# Stepwise mutation of a nanobody against a bacterial thioesterase domain-containing protein

The target is a bacterial thioesterase domain-containing protein.

Target sequence: MAPGTLIENLGIEIVEIRDDALVGRMPVDHRSVQPAGVLHGGASVALAETLASWAGYLAVDRERFHVVGMEINANHLRPISSGWVIGTVTAINVGRRVHVWEIRIADEAGRLVCVSRCTLAVIEQRSTYATPDARA

Starting nanobody (VHH), numbered sequentially along the chain: EVQLVESGGGLVQPGGSLTLSCAASGFTLSDYAMAWYRQAPGKKRELVAFIFINDFTNYMDSVKGRFTISRDNAKNSVYLQMNSLRAEDTAVYYCAAISVGGFRRSWGQGTLVTVSS

Computed backbone of the complex, before any changes:
Amino acid sequence: MAPGTLIENLGIEIVEIRDDALVGRMPVDHRSVQPAGVLHGGASVALAETLASWAGYLAVDRERFHVVGMEINANHLRPISSGWVIGTVTAINVGRRVHVWEIRIADEAGRLVCVSRCTLAVIEQRSTYATPDARA
Amino acid sequence: EVQLVESGGGLVQPGGSLTLSCAASGFTLSDYAMAWYRQAPGKKRELVAFIFINDFTNYMDSVKGRFTISRDNAKNSVYLQMNSLRAEDTAVYYCAAISVGGFRRSWGQGTLVTVSS
């Protein structure tokens, strides 16, 4: 768990890592619903951004690069008021400077709740001195 | 030349506990997301627990509250504490480092956990 974060507050979990996808889920409960009792569209976007950021983190050489969100868009296709949503992130393009990720969020029956695209910038890390083994 | 060596498996009664260890060499473990997977006979290898470099952790539903993943960066090792073991936890457990570029995983040899009365 990552205490004191939005990920923890929303109950976001990784459930599967595939060669070409990362799968996560988020509960639909008092933490993520809007005043009418259905999943807040912004919570779906938080799940989507989280999955894209994790995918980008896994896709870069973390000693040299990190990723930051530039843009996210979403279409909210179905309301849901309980249970879990399951998000699957896959690559549209994993470039040297820019990643574009697609996130499909579905209910437990596989019905599409939200579809999203997230653009990440690939940023070079500041130089740091090497570890002791690298100095040798 | 990433190398991962699991240990700590064995035979245990239902309700018992085991601690699995995974020693890493050829890389700095703190720079990698690390995971434990398991594979029961005739089944696909499945994710059991996951830890990011910033200590975010994630567990499959059937092990939540019973298993704990942790890392010790000074010993370049990751652990899986398994409590309240059940027959369904019987499997070969694999440590994995999630490699850079795609979601490829570097695997250890595995360690057998048998839960049997």

All structures and outcomes below are computed predictions that have not been verified by measurement.

## Step 1

Under I53->R, T57->V, N58->D and G101->A, predicted affinity goes down, and the starting design remains the running best. Beforehand, binder I53 rests on target Y57, while binder T57, N58 and G101 hydrogen-bond to the target backbone at M1, I14 and L58, respectively. The variant cannot be placed reliably, so its contacts are unknown, though D58 might be repelled by target E13.

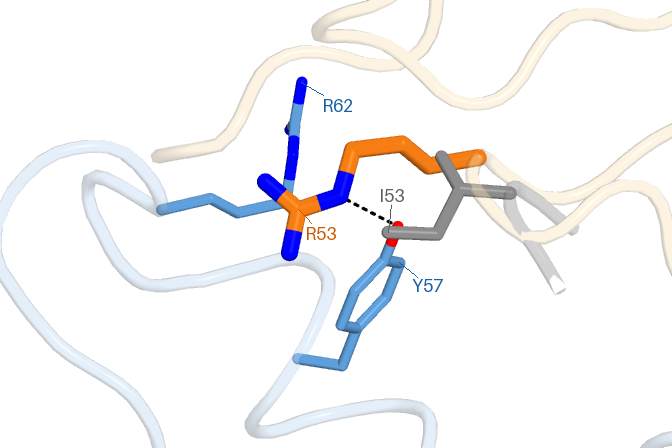
I53->R near target Y57 and R62, with the old side chain gray, the new one orange and target residues blue. Each close-up shows one of several predicted models, with close polar atoms joined by dashes; the discussion ignores those that don't recur across predictions.

## Step 2

For the F50->W, S99->R, V100->T and F103->Y variant, predicted binding deteriorates. In the running best, binder F50 lies against target I14 and I17, S99 grazes target L58, and V100 meets target V60 and D61. F103, in CDR3, fills a pocket that includes target A21, A55, L58 and W101. An added hydroxyl may suit this largely nonpolar site poorly, but the variant has no dependable model.

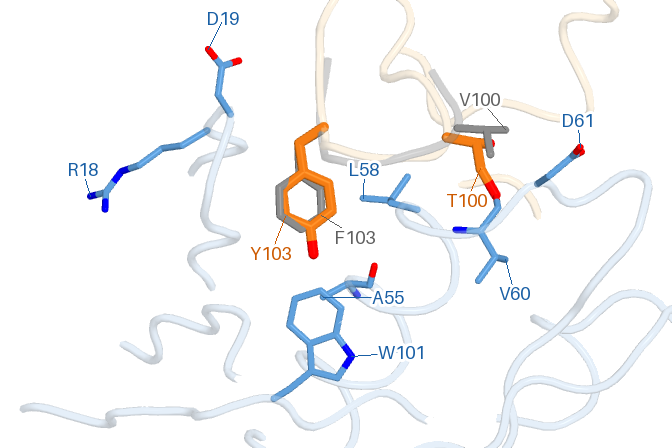
F103->Y and V100->T, with target A55, L58, V60, D61 and W101.

## Step 3

With N58->T, Y59->F, G102->E and R105->H in place, modelled binding falls. Binder R105 originally forms a salt bridge with target D19 and a hydrogen bond to the I17 backbone. Histidine, shorter and mostly neutral, is unlikely to reproduce both. The new pose is uncertain, however, and no mutation is isolated.

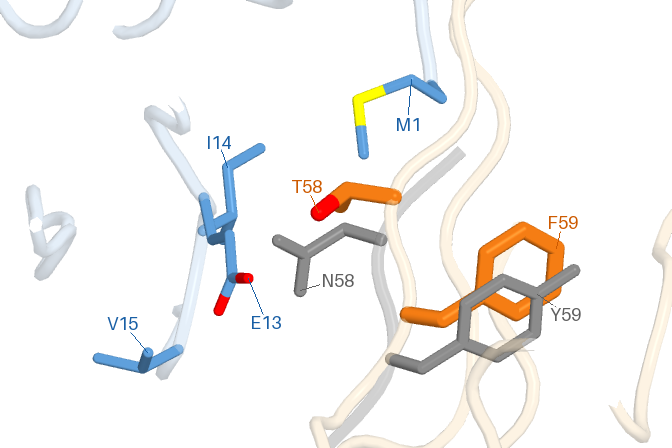
N58->T and Y59->F, with target M1, E13, I14 and V15.

## Step 4

Placing Y59->F and G102->D on the binder decreases predicted affinity relative to the running best. Binder Y59 only brushes target E13, G102 has no stable partner, and the variant's pose is unresolved, so contacts do not explain the loss. CDR3 may need glycine's flexibility, or an acid may be unwelcome near target D19.

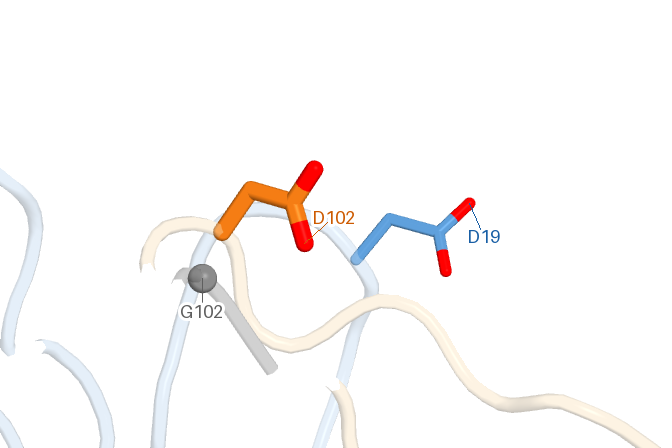
G102->D beside target D19.

## Step 5

D31->N raises this binder's predicted affinity and is carried forward. In CDR1, D31 makes a backbone hydrogen bond with target R62 but sits near the like charge of target E63. Asparagine keeps the bond and settles against E63. The gain plausibly comes from removing repulsion while preserving side-chain size.

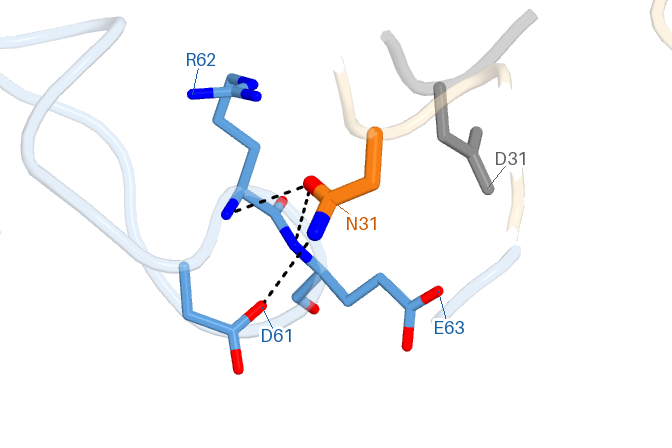
D31->N, with target D61, R62 and E63.

## Step 6

Under I53->M, computed affinity holds roughly steady, and the running best keeps I53. Methionine retains this CDR2 position's contact with target Y57 and also reaches R62, so an added contact need not bring a benefit.

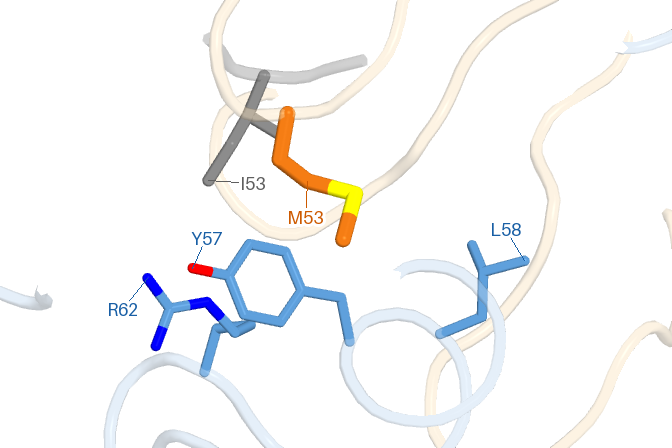
I53->M, with target Y57, L58 and R62.

## Step 7

For the N54->W, F56->Y, N58->F and V100->R variant, binding is predicted to improve, and all four mutations enter the running best. Where N54 has no lasting contact, binder W54 lies against target Y57 and A134 and hydrogen-bonds to the P132 backbone. Binder F58 gives up a hydrogen bond to target I14 but extends its packing to target W54. R100 replaces valine's contact with target V60 with a salt bridge to target D61. Y56 keeps only target A2 from the broader footprint of F56. Aromatic packing and charge pairing may both help, but their shares cannot be separated.

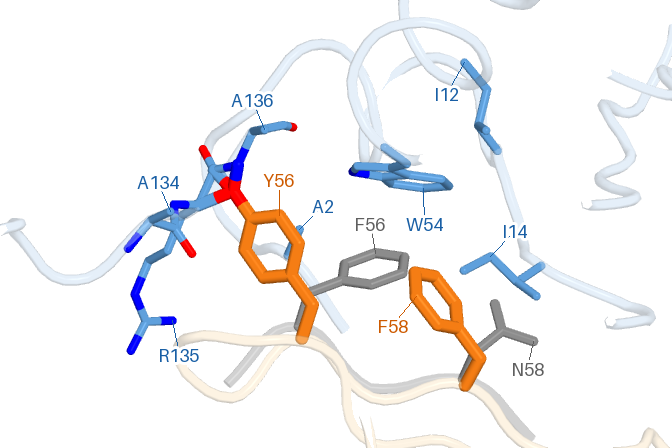
F56->Y and N58->F, with target A2, I12, I14 and W54.

## Step 8

With T28->R, F50->W, F103->H and R104->N in place, predicted binding falls sharply. Binder T28 and R104 only skim the target, whereas F50 and F103 cover its nonpolar surface. Polar histidine in the pocket and extra bulk at position 50 are therefore the likelier causes, although no trustworthy pose confirms this.

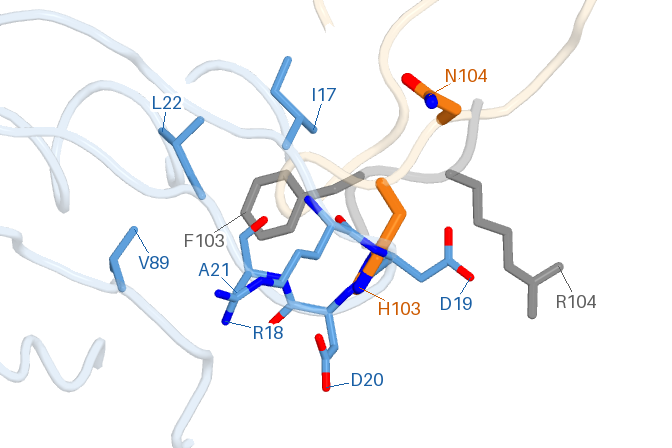
F103->H and R104->N laid onto the earlier design's pose, with target D19, D20, A21 and L22.

## Step 9

Introducing W54->N, Y56->G, T57->S and R105->Q greatly decreases computed affinity relative to the running best. Binder positions 54 and 56 lose their hold on target Y57, P132, A134 and A2, while S57 keeps the backbone pairing with target M1. Q105 still bonds to the target I17 backbone but cannot form the salt bridge with D19. Losing the rings and losing the charge may each contribute.

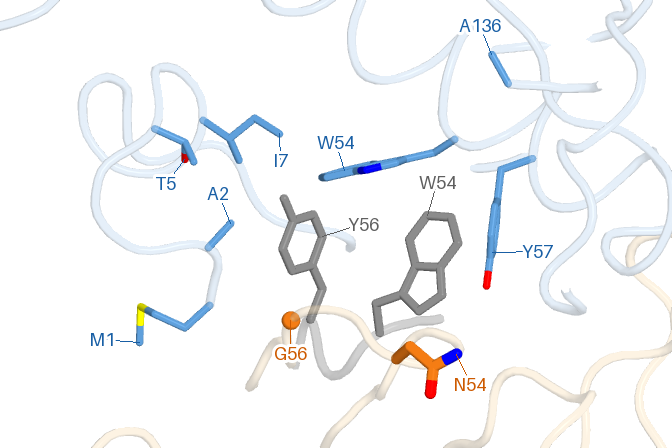
Y56->G and W54->N, with target M1, A2, W54 and Y57.

## Step 10

D55->G lowers the binder's predicted affinity. D55 makes only glancing contact with target M1, and glycine makes no consistent contact. Nearby, binder F52 shifts from target L58 to I14. These contacts explain little; aspartate may instead help CDR2 hold its shape.

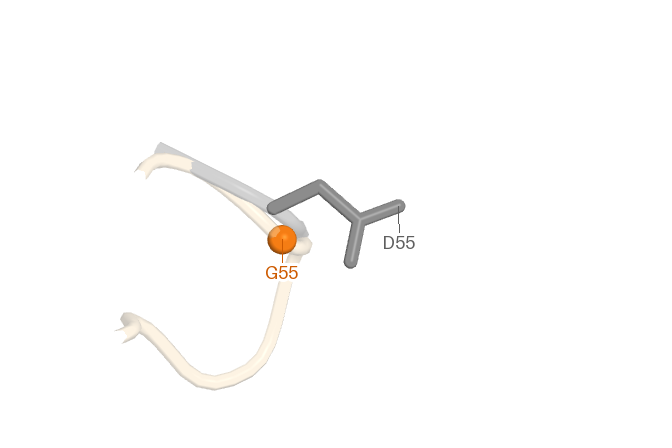
D55->G, with no target residue close enough to be drawn.

## Step 11

Under Y56->R, T57->F, G102->A and F103->L, expected affinity goes down steeply. R56, F57 and A102 touch the target only lightly, and the hydrogen bonds to target M1 disappear. L103 still meets target A21, L22 and L58 but loses others, including A55 and W101, which suggests an underfilled pocket. A new hydrogen bond from binder Y37 to target I17 does not compensate.

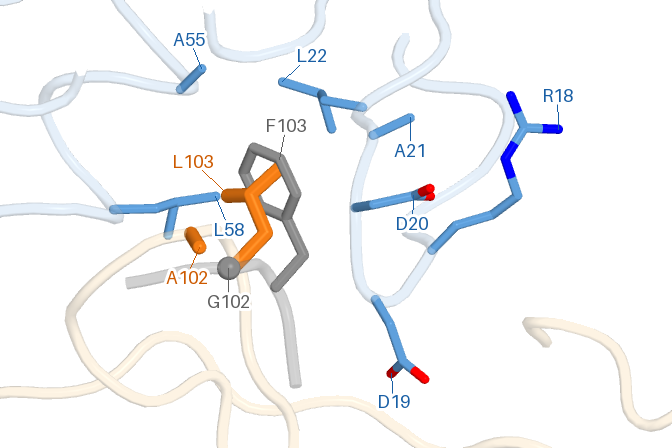
F103->L and G102->A, with target D19, A21, L22, A55 and L58.

## Step 12

For the W54->N, Y56->G, T57->S and R100->T variant, modelled binding deteriorates severely. Aromatic packing at binder positions 54 and 56 vanishes again, and T100 forfeits the salt bridge to target D61. The resemblance to step 9 points to the shared CDR2 mutations, but each variant also removes an arginine.

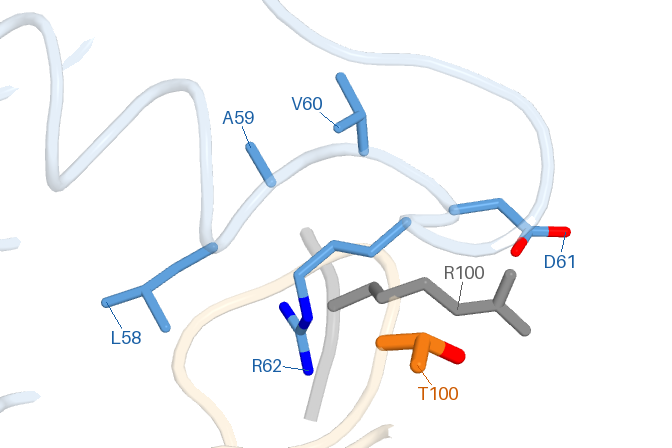
R100->T, with target L58, V60, D61 and R62.

## Step 13

With F58->M in place, predicted binding falls. The binder's phenylalanine spans target E13, I14 and W54, whereas methionine scarcely reaches I14. Neighbouring T57 also loses its backbone pairing with target M1. This isolated mutation suggests that the patch prefers a broad, rigid ring to a flexible nonpolar chain.

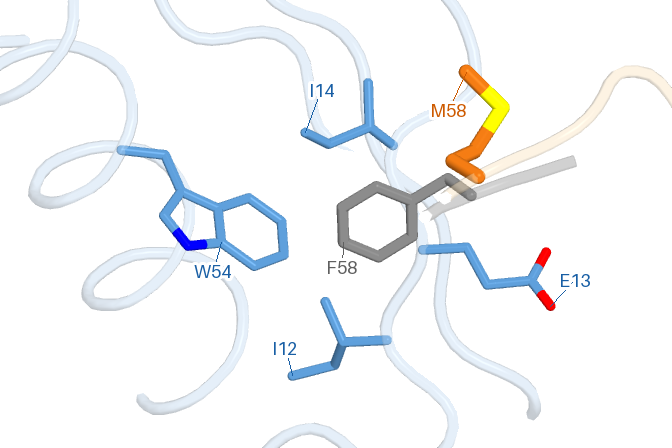
F58->M, with target I12, E13, I14 and W54.

## Step 14

The binder carrying N31->G and F50->I has decreased predicted affinity relative to the running best. G31 loses asparagine's hydrogen bonds with target R62 and E63, and the smaller I50 has only marginal contact with target I14 and I17. Either loss could account for the result.

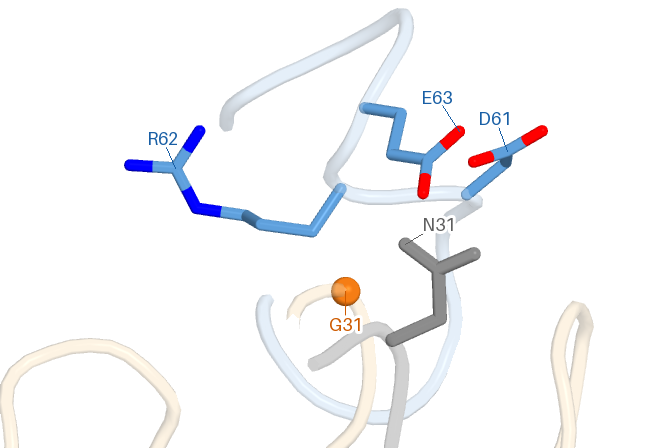
N31->G, with target D61, R62 and E63.

## Step 15

Together, I53->Q and T57->A raise computed affinity, and both are carried forward. Q53 exchanges packing against target Y57 and R62 for a hydrogen bond to the Y57 backbone. Binder A57 releases target M1, so those hydrogen bonds appear dispensable. Meanwhile, binder F50, F52 and Y56 gain contacts with target L58, I14 and W54, respectively. CDR2 may seat its rings better, though neither mutation can be credited alone.

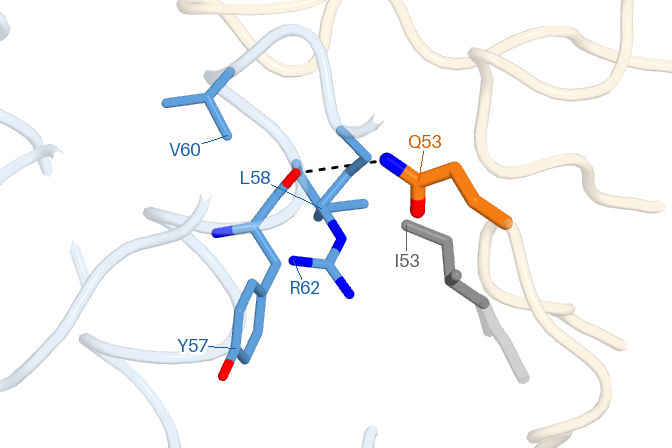
I53->Q, with target Y57, L58, V60 and R62.

## Step 16

Under F103->I, predicted affinity goes down, and F103 is retained. Isoleucine stays against target D20, A21 and L22 and gains a backbone hydrogen bond with D20, but loses D19, A55, L58 and W101. The branched side chain seems too short to span the pocket.

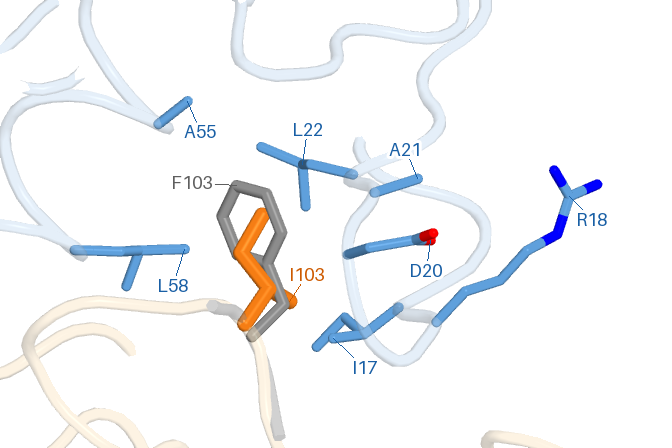
F103->I, with target D20, A21, L22, A55 and L58.

## Final design and target preferences

The best design comes from step 15 and carries D31->N, I53->Q, N54->W, F56->Y, T57->A, N58->F and V100->R. It is predicted to bind far better than the starting nanobody.

Final sequence: EVQLVESGGGLVQPGGSLTLSCAASGFTLSNYAMAWYRQAPGKKRELVAFIFQWDYAFYMDSVKGRFTISRDNAKNSVYLQMNSLRAEDTAVYYCAAISRGGFRRSWGQGTLVTVSS

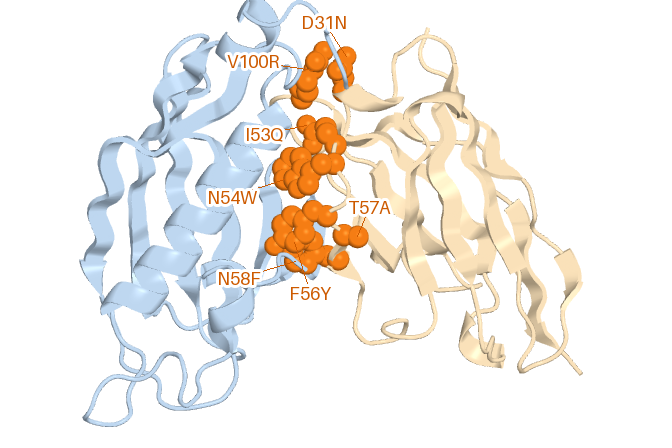
The final complex, with the target pale blue, the binder pale orange and side chains that differ from the start as orange spheres.

The predictions favor an aromatic binder face bordered by polar contacts. Binder F103 fills the pocket formed by target A21, L22, A55, L58 and W101. In CDR2, F50, F52, W54, Y56 and F58 cover the surface around target I14, I17, W54, Y57 and L58. Single mutations support phenylalanine at 58 and 103 most directly. At the edges, the models favor arginines at binder 100 and 105, facing target D61 and D19, and a neutral amide at 31 beside target E63. Position 53 accepts nonpolar chains, and glutamine is favored there in combination with A57.

The predictions disfavor nonaromatic replacements for binder F58 and F103, an acid at 31 and glycine at 55. On the less direct evidence of combined mutations, they also argue against replacing F50 or G102, putting a polar ring at 103, stripping the rings from 54 and 56, or removing the arginine salt bridges.